# Minibinder mutations against a pyridoxamine 5'-phosphate oxidase N-terminal domain-containing protein

Target sequence: MANQVEPKLIKPLYDELQKERFVTLATIDFETGGPNVNAISWILAKDDETLFFAVDNRSRIVQNINSNNKVVLNIIANESTYSIAGEASLKAEKMEGVPLKLALMSIAVKEVRDVMFYGSKITVEPEYDKTYDKDAAARLDKQVMEAMKKA

Starting minibinder: SLTEAERKRKIALVKAALEEYAKKHPGFDVDFFDFENPNFDEEDAETVVRYQTDAPDKEDLLEQIRKIFNQ

The predicted pose of the binder on its target:
Amino acid sequence: MANQVEPKLIKPLYDELQKERFVTLATIDFETGGPNVNAISWILAKDDETLFFAVDNRSRIVQNINSNNKVVLNIIANESTYSIAGEASLKAEKMEGVPLKLALMSIAVKEVRDVMFYGSKITVEPEYDKTYDKDAAARLDKQVMEAMKKA
Amino acid sequence: SLTEAERKRKIALVKAALEEYAKKHPGFDVDFFDFENPNFDEEDAETVVRYQTDAPDKEDLLEQIRKIFNQ
Repeated sequence: MANQVEPKLIKPLYDELQKERFVTLATIDFETGGPNVNAISWILAKDDETLFFAVDNRSRIVQNINSNNKVVLNIIANESTYSIAGEASLKAEKMEGVPLKLALMSIAVKEVRDVMFYGSKITVEPEYDKTYDKDAAARLDKQVMEAMKKA
Repeated sequence: SLTEAERKRKIALVKAALEEYAKKHPGFDVDFFDFENPNFDEEDAETVVRYQTDAPDKEDLLEQIRKIFNQ
């Protein structure tokens, strides 16, 4: 239902967030106060109230969240599009056990809203491909996702 | 320890090779590598190189890295 609001992740979204996958994240720009939107893929639902994600620890996303912790994660899944609103925080400035300098971020889920426009459903979800060596991509994704699972 | 000293020496040599490569490749960022990760190994170095560049001459750099770690 288009106006249904839940305080926690629904099962289909929790299941979709168990491996590396495309989502978008909205943060509040620390200089302008306007919205920033970025695609990310190192995202993990730890439980139905907690998401982890990893980004370059020099990313503007980290600066934005340090300035204002309100975030929205958008995911196209379950034949719809969902807005996951929450409060983000820095969990680690540099993740352990990964070969890149990544920050580990946490989101406390506050609201999950089905935001699909009326009379429609998603029939084909976006797909993406890696632009570098596929074995290296698989190795790096595994390292980051495993580090988030262990955190 | 002997293992830690050898590791530091190999990491310093790898950093030097990466810095030379970065001079030729403006988008290649040596600072992004987490060399302080105590488990950082040859495969990690190769993974991050491949993550940052598709240039054909990366294969020469990868061979240099392999030789350094296998000394």

All structures and binding effects described here came from computation rather than measurement.

## The binder's loop and helix 2

Trial 1 combined the loop mutations F32L and E36I with D44K and Y51F in helix 2. Next to the starting design, the variant was predicted to bind far worse, and it could not be placed reliably on the target. Originally, binder E36 and D44 formed salt bridges with target K94 and R139, while binder F32 and Y51 both lay against target L100. Removing two acids that faced positive charges was a plausible cause, but no single mutation could be blamed.

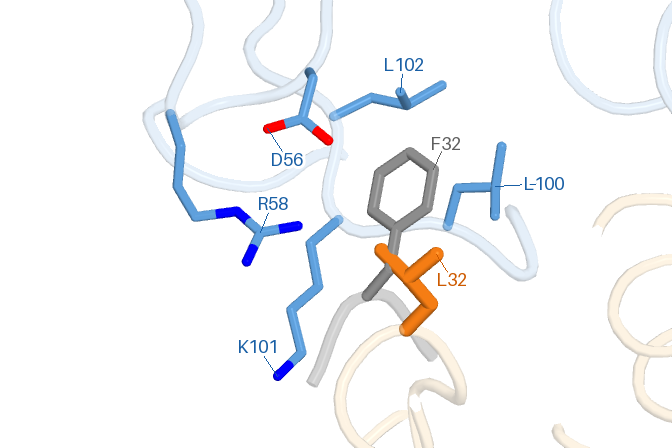
F32L near target D56, L100, K101 and L102, with the old side chain in gray, the new one in orange and target residues in blue. Here and below, any dashes link polar atoms that lie close in one sampled model; the text follows the consensus of the predictions, so the two can differ.

Trial 2 tested D44Y alone. Modeling suggested that the binder lost much of its affinity. The aspartate had touched target P99, paired with R139 and hydrogen-bonded to Q143. Tyrosine lay against target V98, P99 and Q143 and bonded to the G97 backbone, but the R139 salt bridge disappeared, as did those of binder E36 and D41. The added surface apparently could not replace the charge pairing.

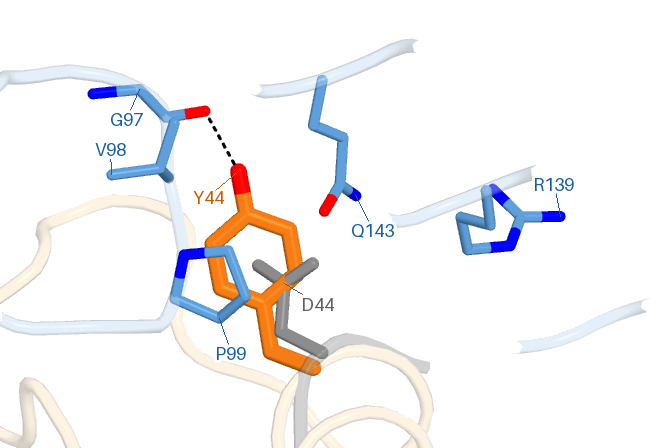
D44Y with target G97, V98, P99, R139 and Q143.

Trial 3 made D31Y, N37D, E43L and R50L. Their predicted effect was to weaken binding greatly, leaving no trustworthy model of the complex. Binder D31 had paired with target R58 and K101, and binder E43 with target R139. Binder N37 had bonded to the target V98 backbone, and binder R50 had touched target D133 and A136. Lost salt bridges may again have mattered, though the effects were not separated.

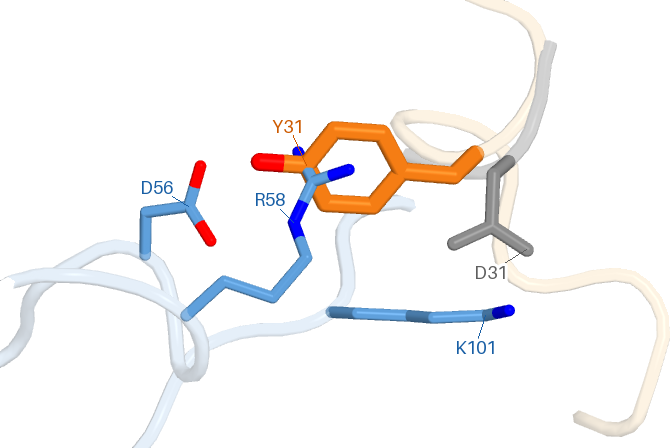
D31Y laid onto the earlier design's pose, near target D56, R58 and K101.

Trial 4 introduced R50K in helix 2, with which affinity was expected to increase. Like arginine, lysine rested against target D133 and A136, but it also formed a salt bridge with D133, perhaps because its smaller charged tip fitted there more easily. Binder F32 also gained contact with target K101. This variant became the working design.

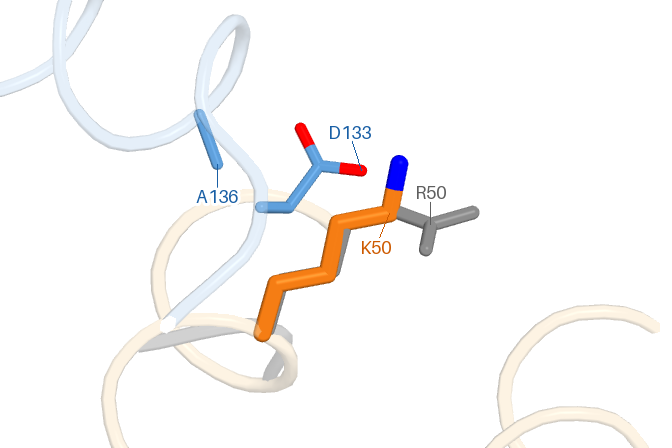
R50K beside target D133 and A136.

## The loop along target K94 to L102

Trial 5 was D34A. The change seemed to hurt badly in the predictions, and the binder's position became uncertain. The aspartate had nestled among target K94, P99, L100 and K101, with a salt bridge to K94 and a backbone hydrogen bond to P99. Alanine probably offered too little side chain to fill this site or make its polar contacts.

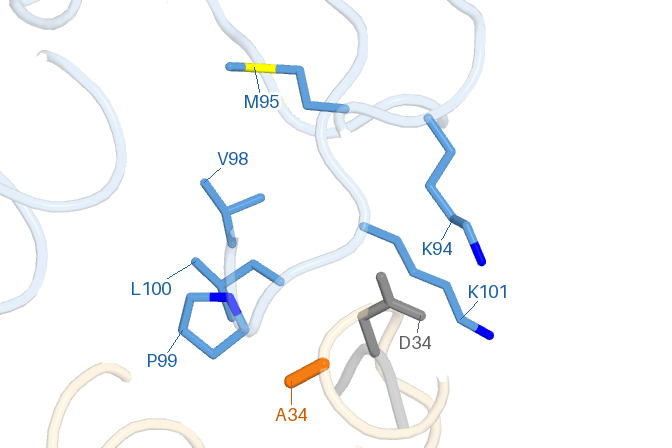
D34A laid onto the earlier design's pose, among target K94, P99, L100 and K101.

Trial 6 made F32A. Next to the working design, this variant was predicted to bind better. The ring had touched target D56, L100, K101 and L102, whereas alanine kept only the backbone hydrogen bond to K101. Binder D31 also lost its salt bridges to target R58 and K101. These losses did not explain the gain, but the ring was evidently dispensable. F32A was carried forward.

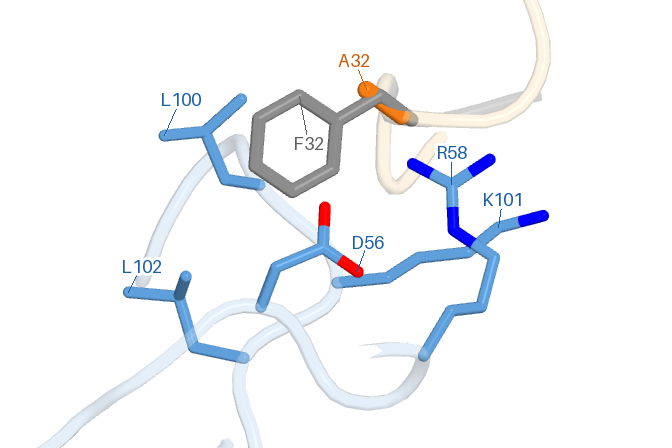
F32A near target D56, L100, K101 and L102.

Trial 7 combined L2E, A32E, D34N and Y51R. Modeling suggested that the binder gained affinity. Binder position 2 made no lasting target contact before or after. Binder E32 kept the backbone bond to target K101 and reached L100, although its charge sat close to the like-charged D56. Binder N34 traded the target K94 salt bridge for a hydrogen bond to the V98 backbone, which an amide can donate and a carboxylate cannot. Binder R51 touched target L100, Y132 and L140, just as tyrosine had.

Elsewhere, binder D31 regained both salt bridges, and binder N37 shifted its hydrogen bond from target V98 to G97. Binder T47 lost contact with target L140, and binder K50 lost its bridge to target D133. The credit could not be divided, and all four mutations entered the working design.

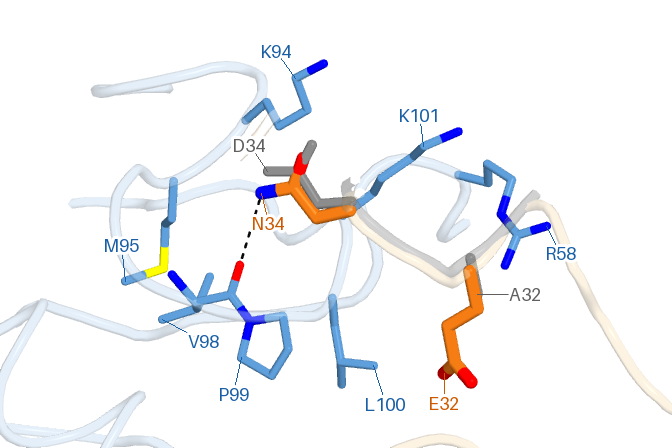
D34N and A32E with target R58, K94, V98, P99, L100 and K101.

## Helix 2 and the surface around target Y132

Trial 8 made N34D, D44S, K50Y and R51I. Their computed effect was to weaken binding sharply. Binder D34 recovered the target K94 salt bridge but lost its contacts along V98 to K101. Binder S44 still touched target P99 but no longer engaged R139 or Q143. Binder Y50 added contact with target Y132, while binder I51 fell short of target L140, which binder T47 now touched. The salt bridges of binder D31 and E36 also vanished. The damage was too widespread to assign to one mutation.

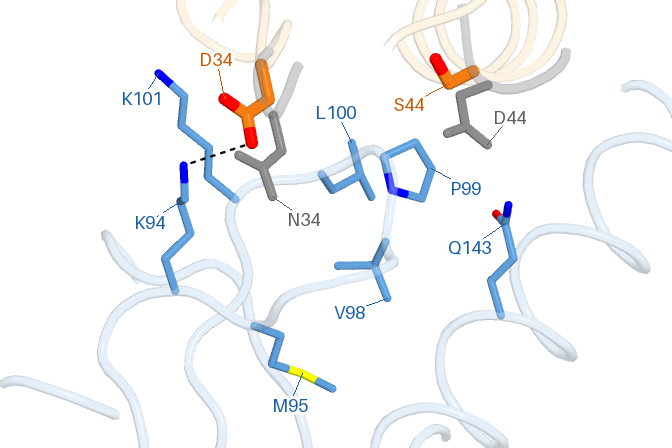
N34D and D44S with target K94, V98, P99, L100, K101 and Q143.

Trial 9 tested R51Q, with which affinity was expected to fall steeply. No dependable binding position emerged. Arginine had spanned target L100, Y132 and L140, where its long chain and flat end could lie against nonpolar surfaces. The shorter, neutral glutamine may have been unable to cover that patch.

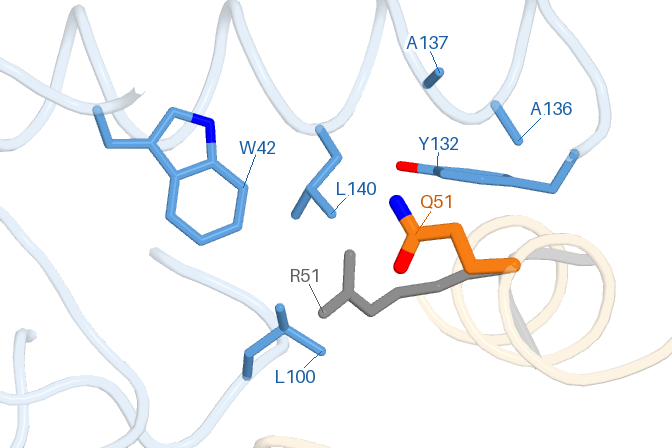
R51Q laid onto the earlier design's pose, near target W42, L100, Y132 and L140.

Trial 10 was R51A, a change that seemed to hurt greatly in the model. Alanine touched only target Y132, giving up L100 and L140, and binder N37 lost its bond to the target G97 backbone. This supported the inference that binder position 51 needed reach.

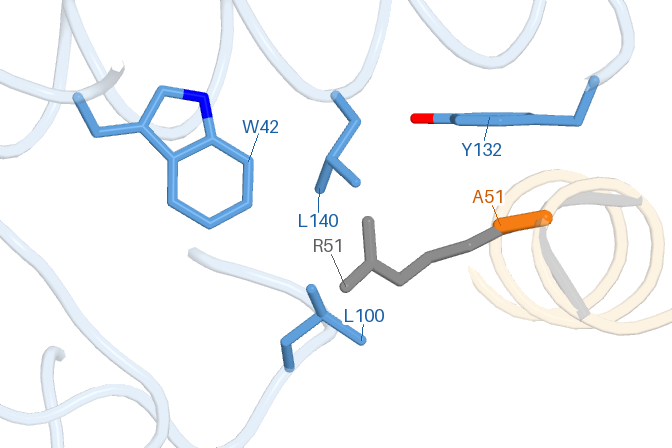
R51A with target W42, L100, Y132 and L140.

Trial 11 made K50R. Next to the working design, the variant was predicted to bind about equally well. Arginine touched target D133 but not A136, and neither it nor lysine formed a salt bridge here. Lysine's earlier advantage may have depended on that bridge, which had disappeared in trial 7. The working design kept K50.

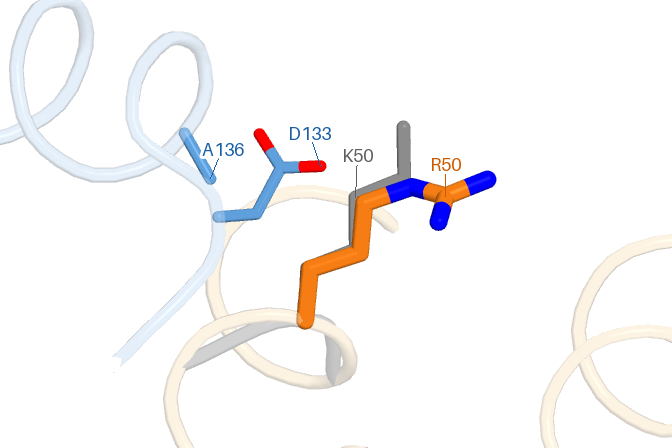
K50R beside target D133 and A136.

## Side chains facing target R58, R139 and L140

Trial 12 introduced D29N in the loop. Modeling suggested a large loss of affinity. The aspartate had formed a salt bridge with target R58, whereas asparagine made no persistent contact, and binder F40 also came away from target P99. Since the two side chains are nearly the same size, the negative charge was probably what counted.

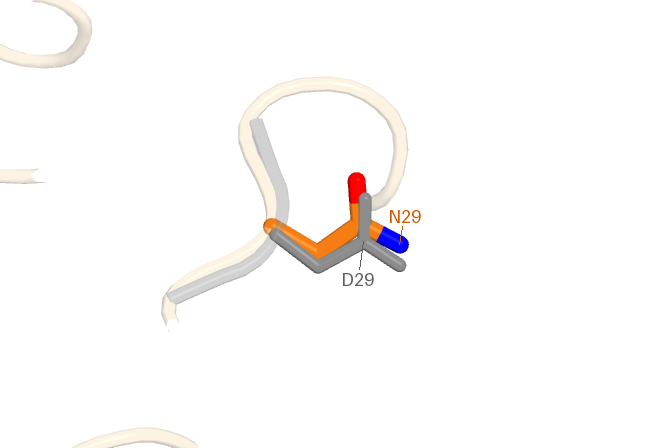
D29N with the old binder laid onto the new pose, where no target residue was close enough to draw.

Trial 13 tried D29Y. Its predicted effect was to weaken binding severely, and the modeled complex was unreliable. Tyrosine could not supply the salt bridge to target R58, so this result also pointed to a need for the charge.

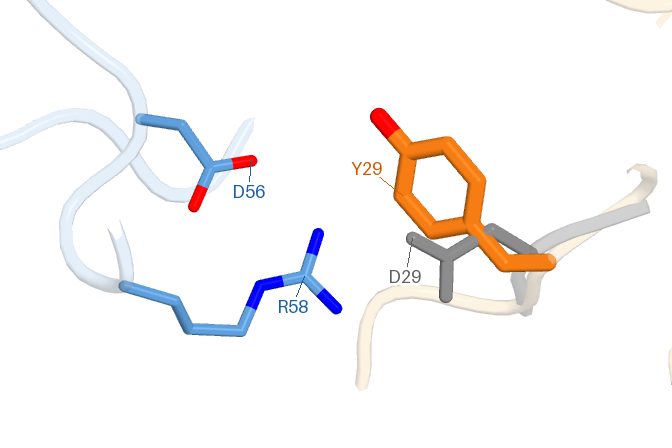
D29Y laid onto the earlier design's pose, near target D56 and R58.

Trial 14 was D44R, with which affinity was expected to drop far below that of the working design. The binder had no well-defined placement. A long, positive side chain replaced the acid that had paired with target R139 and bonded to Q143, probably turning attraction into repulsion.

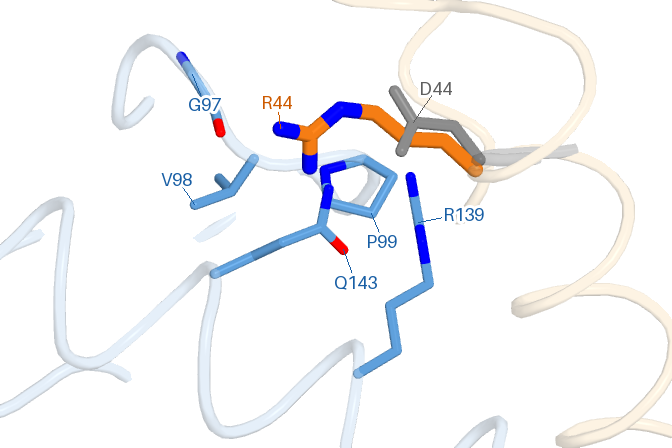
D44R laid onto the earlier design's pose, near target P99, R139 and Q143.

Trial 15 combined E32Q, E36N, E43I and D44E. These changes seemed very harmful to predicted binding and gave no convincing complex. Binder Q32 removed the like charge near target D56, but binder N36 and I43 removed the acids paired with target K94 and R139. Binder E44 kept its charge on a longer side chain, but whether that was tolerable could not be judged from this combination.

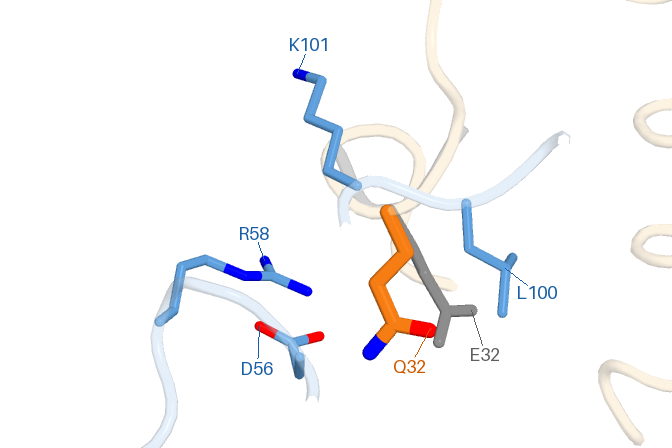
E32Q laid onto the earlier design's pose, near target D56, R58, L100 and K101.

Trial 16 made E43H in helix 2. Next to the working design, the variant was predicted to bind about as well. Glutamate had lain against target R139 and formed a salt bridge with it, while the mutant residue made a backbone hydrogen bond instead. This bridge may have been expendable because binder D41 and D44 also paired with that arginine. The working design kept E43.

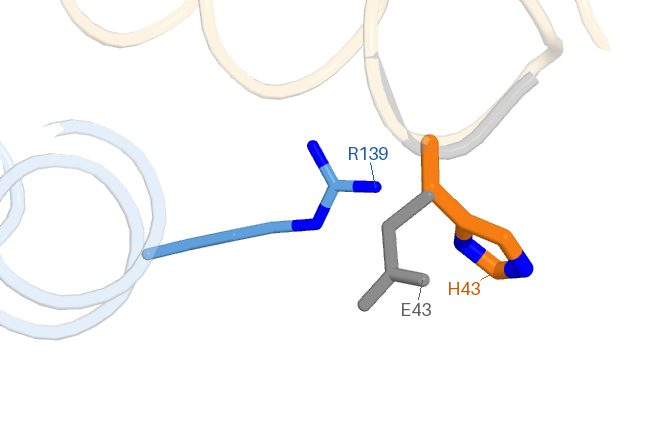
E43H beside target R139.

Trial 17 tested R51M. Modeling suggested that the binder lost affinity, though less severely than with glutamine or alanine. Methionine still touched target L100 and Y132 but missed L140, and binder E43 gained a backbone hydrogen bond to target R139. A flexible, nonpolar chain apparently replaced only part of what arginine provided, and R51 stayed.

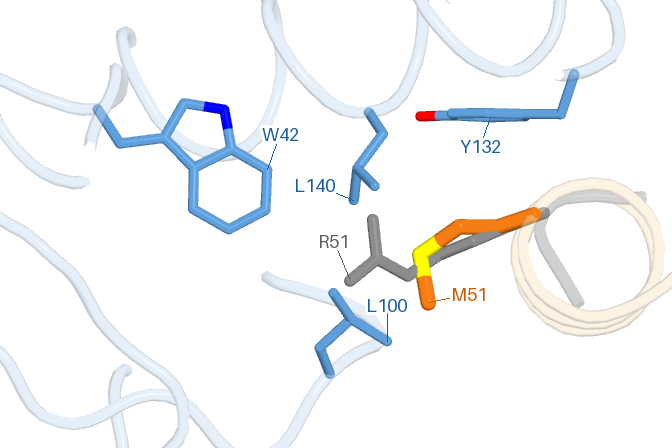
R51M with target W42, L100, Y132 and L140.

## The overall complex

The best design came from trial 7 and differed from the start by L2E, F32E, D34N, R50K and Y51R. It was predicted to bind far better than the starting design, and its interface was modeled with confidence.

Final sequence: SETEAERKRKIALVKAALEEYAKKHPGFDVDEFNFENPNFDEEDAETVVKRQTDAPDKEDLLEQIRKIFNQ

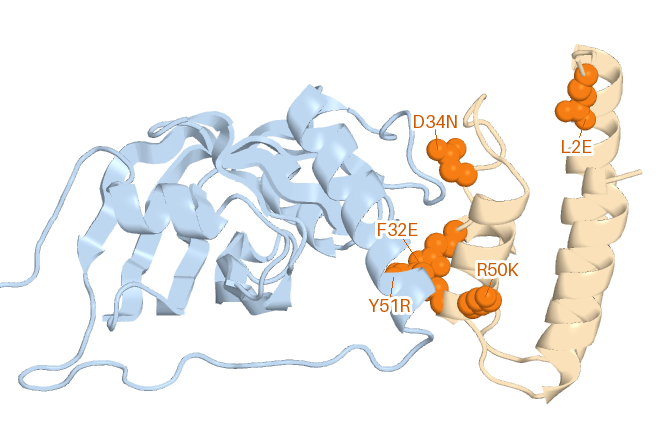
The whole final complex, with the target in pale blue, the binder in pale orange and side chains that differ from the start as orange spheres.

## What the target wanted

The predictions favored aspartate at binder position 29, facing target R58, and at position 44, facing target R139 and Q143. Every replacement tried alone at either position was strongly disfavored. Binder D31, E36 and D41 added salt bridges to the target's basic residues, but their individual worth was not tested.

The binder loop followed target G97 to K101 through backbone hydrogen bonds. At binder position 34, the models accepted aspartate or asparagine and disfavored alanine. Binder position 51 called for a long side chain spanning target L100, Y132 and L140, as arginine and tyrosine did, while methionine, and especially glutamine and alanine, served less well.

There was more freedom at binder position 32, which needed no aromatic ring, at position 43, which tolerated histidine, and at position 50, where lysine and arginine ended up comparable. Above all, the predictions argued against removing the charge at 29 or 44 and against trimming the side chain at 34 or 51.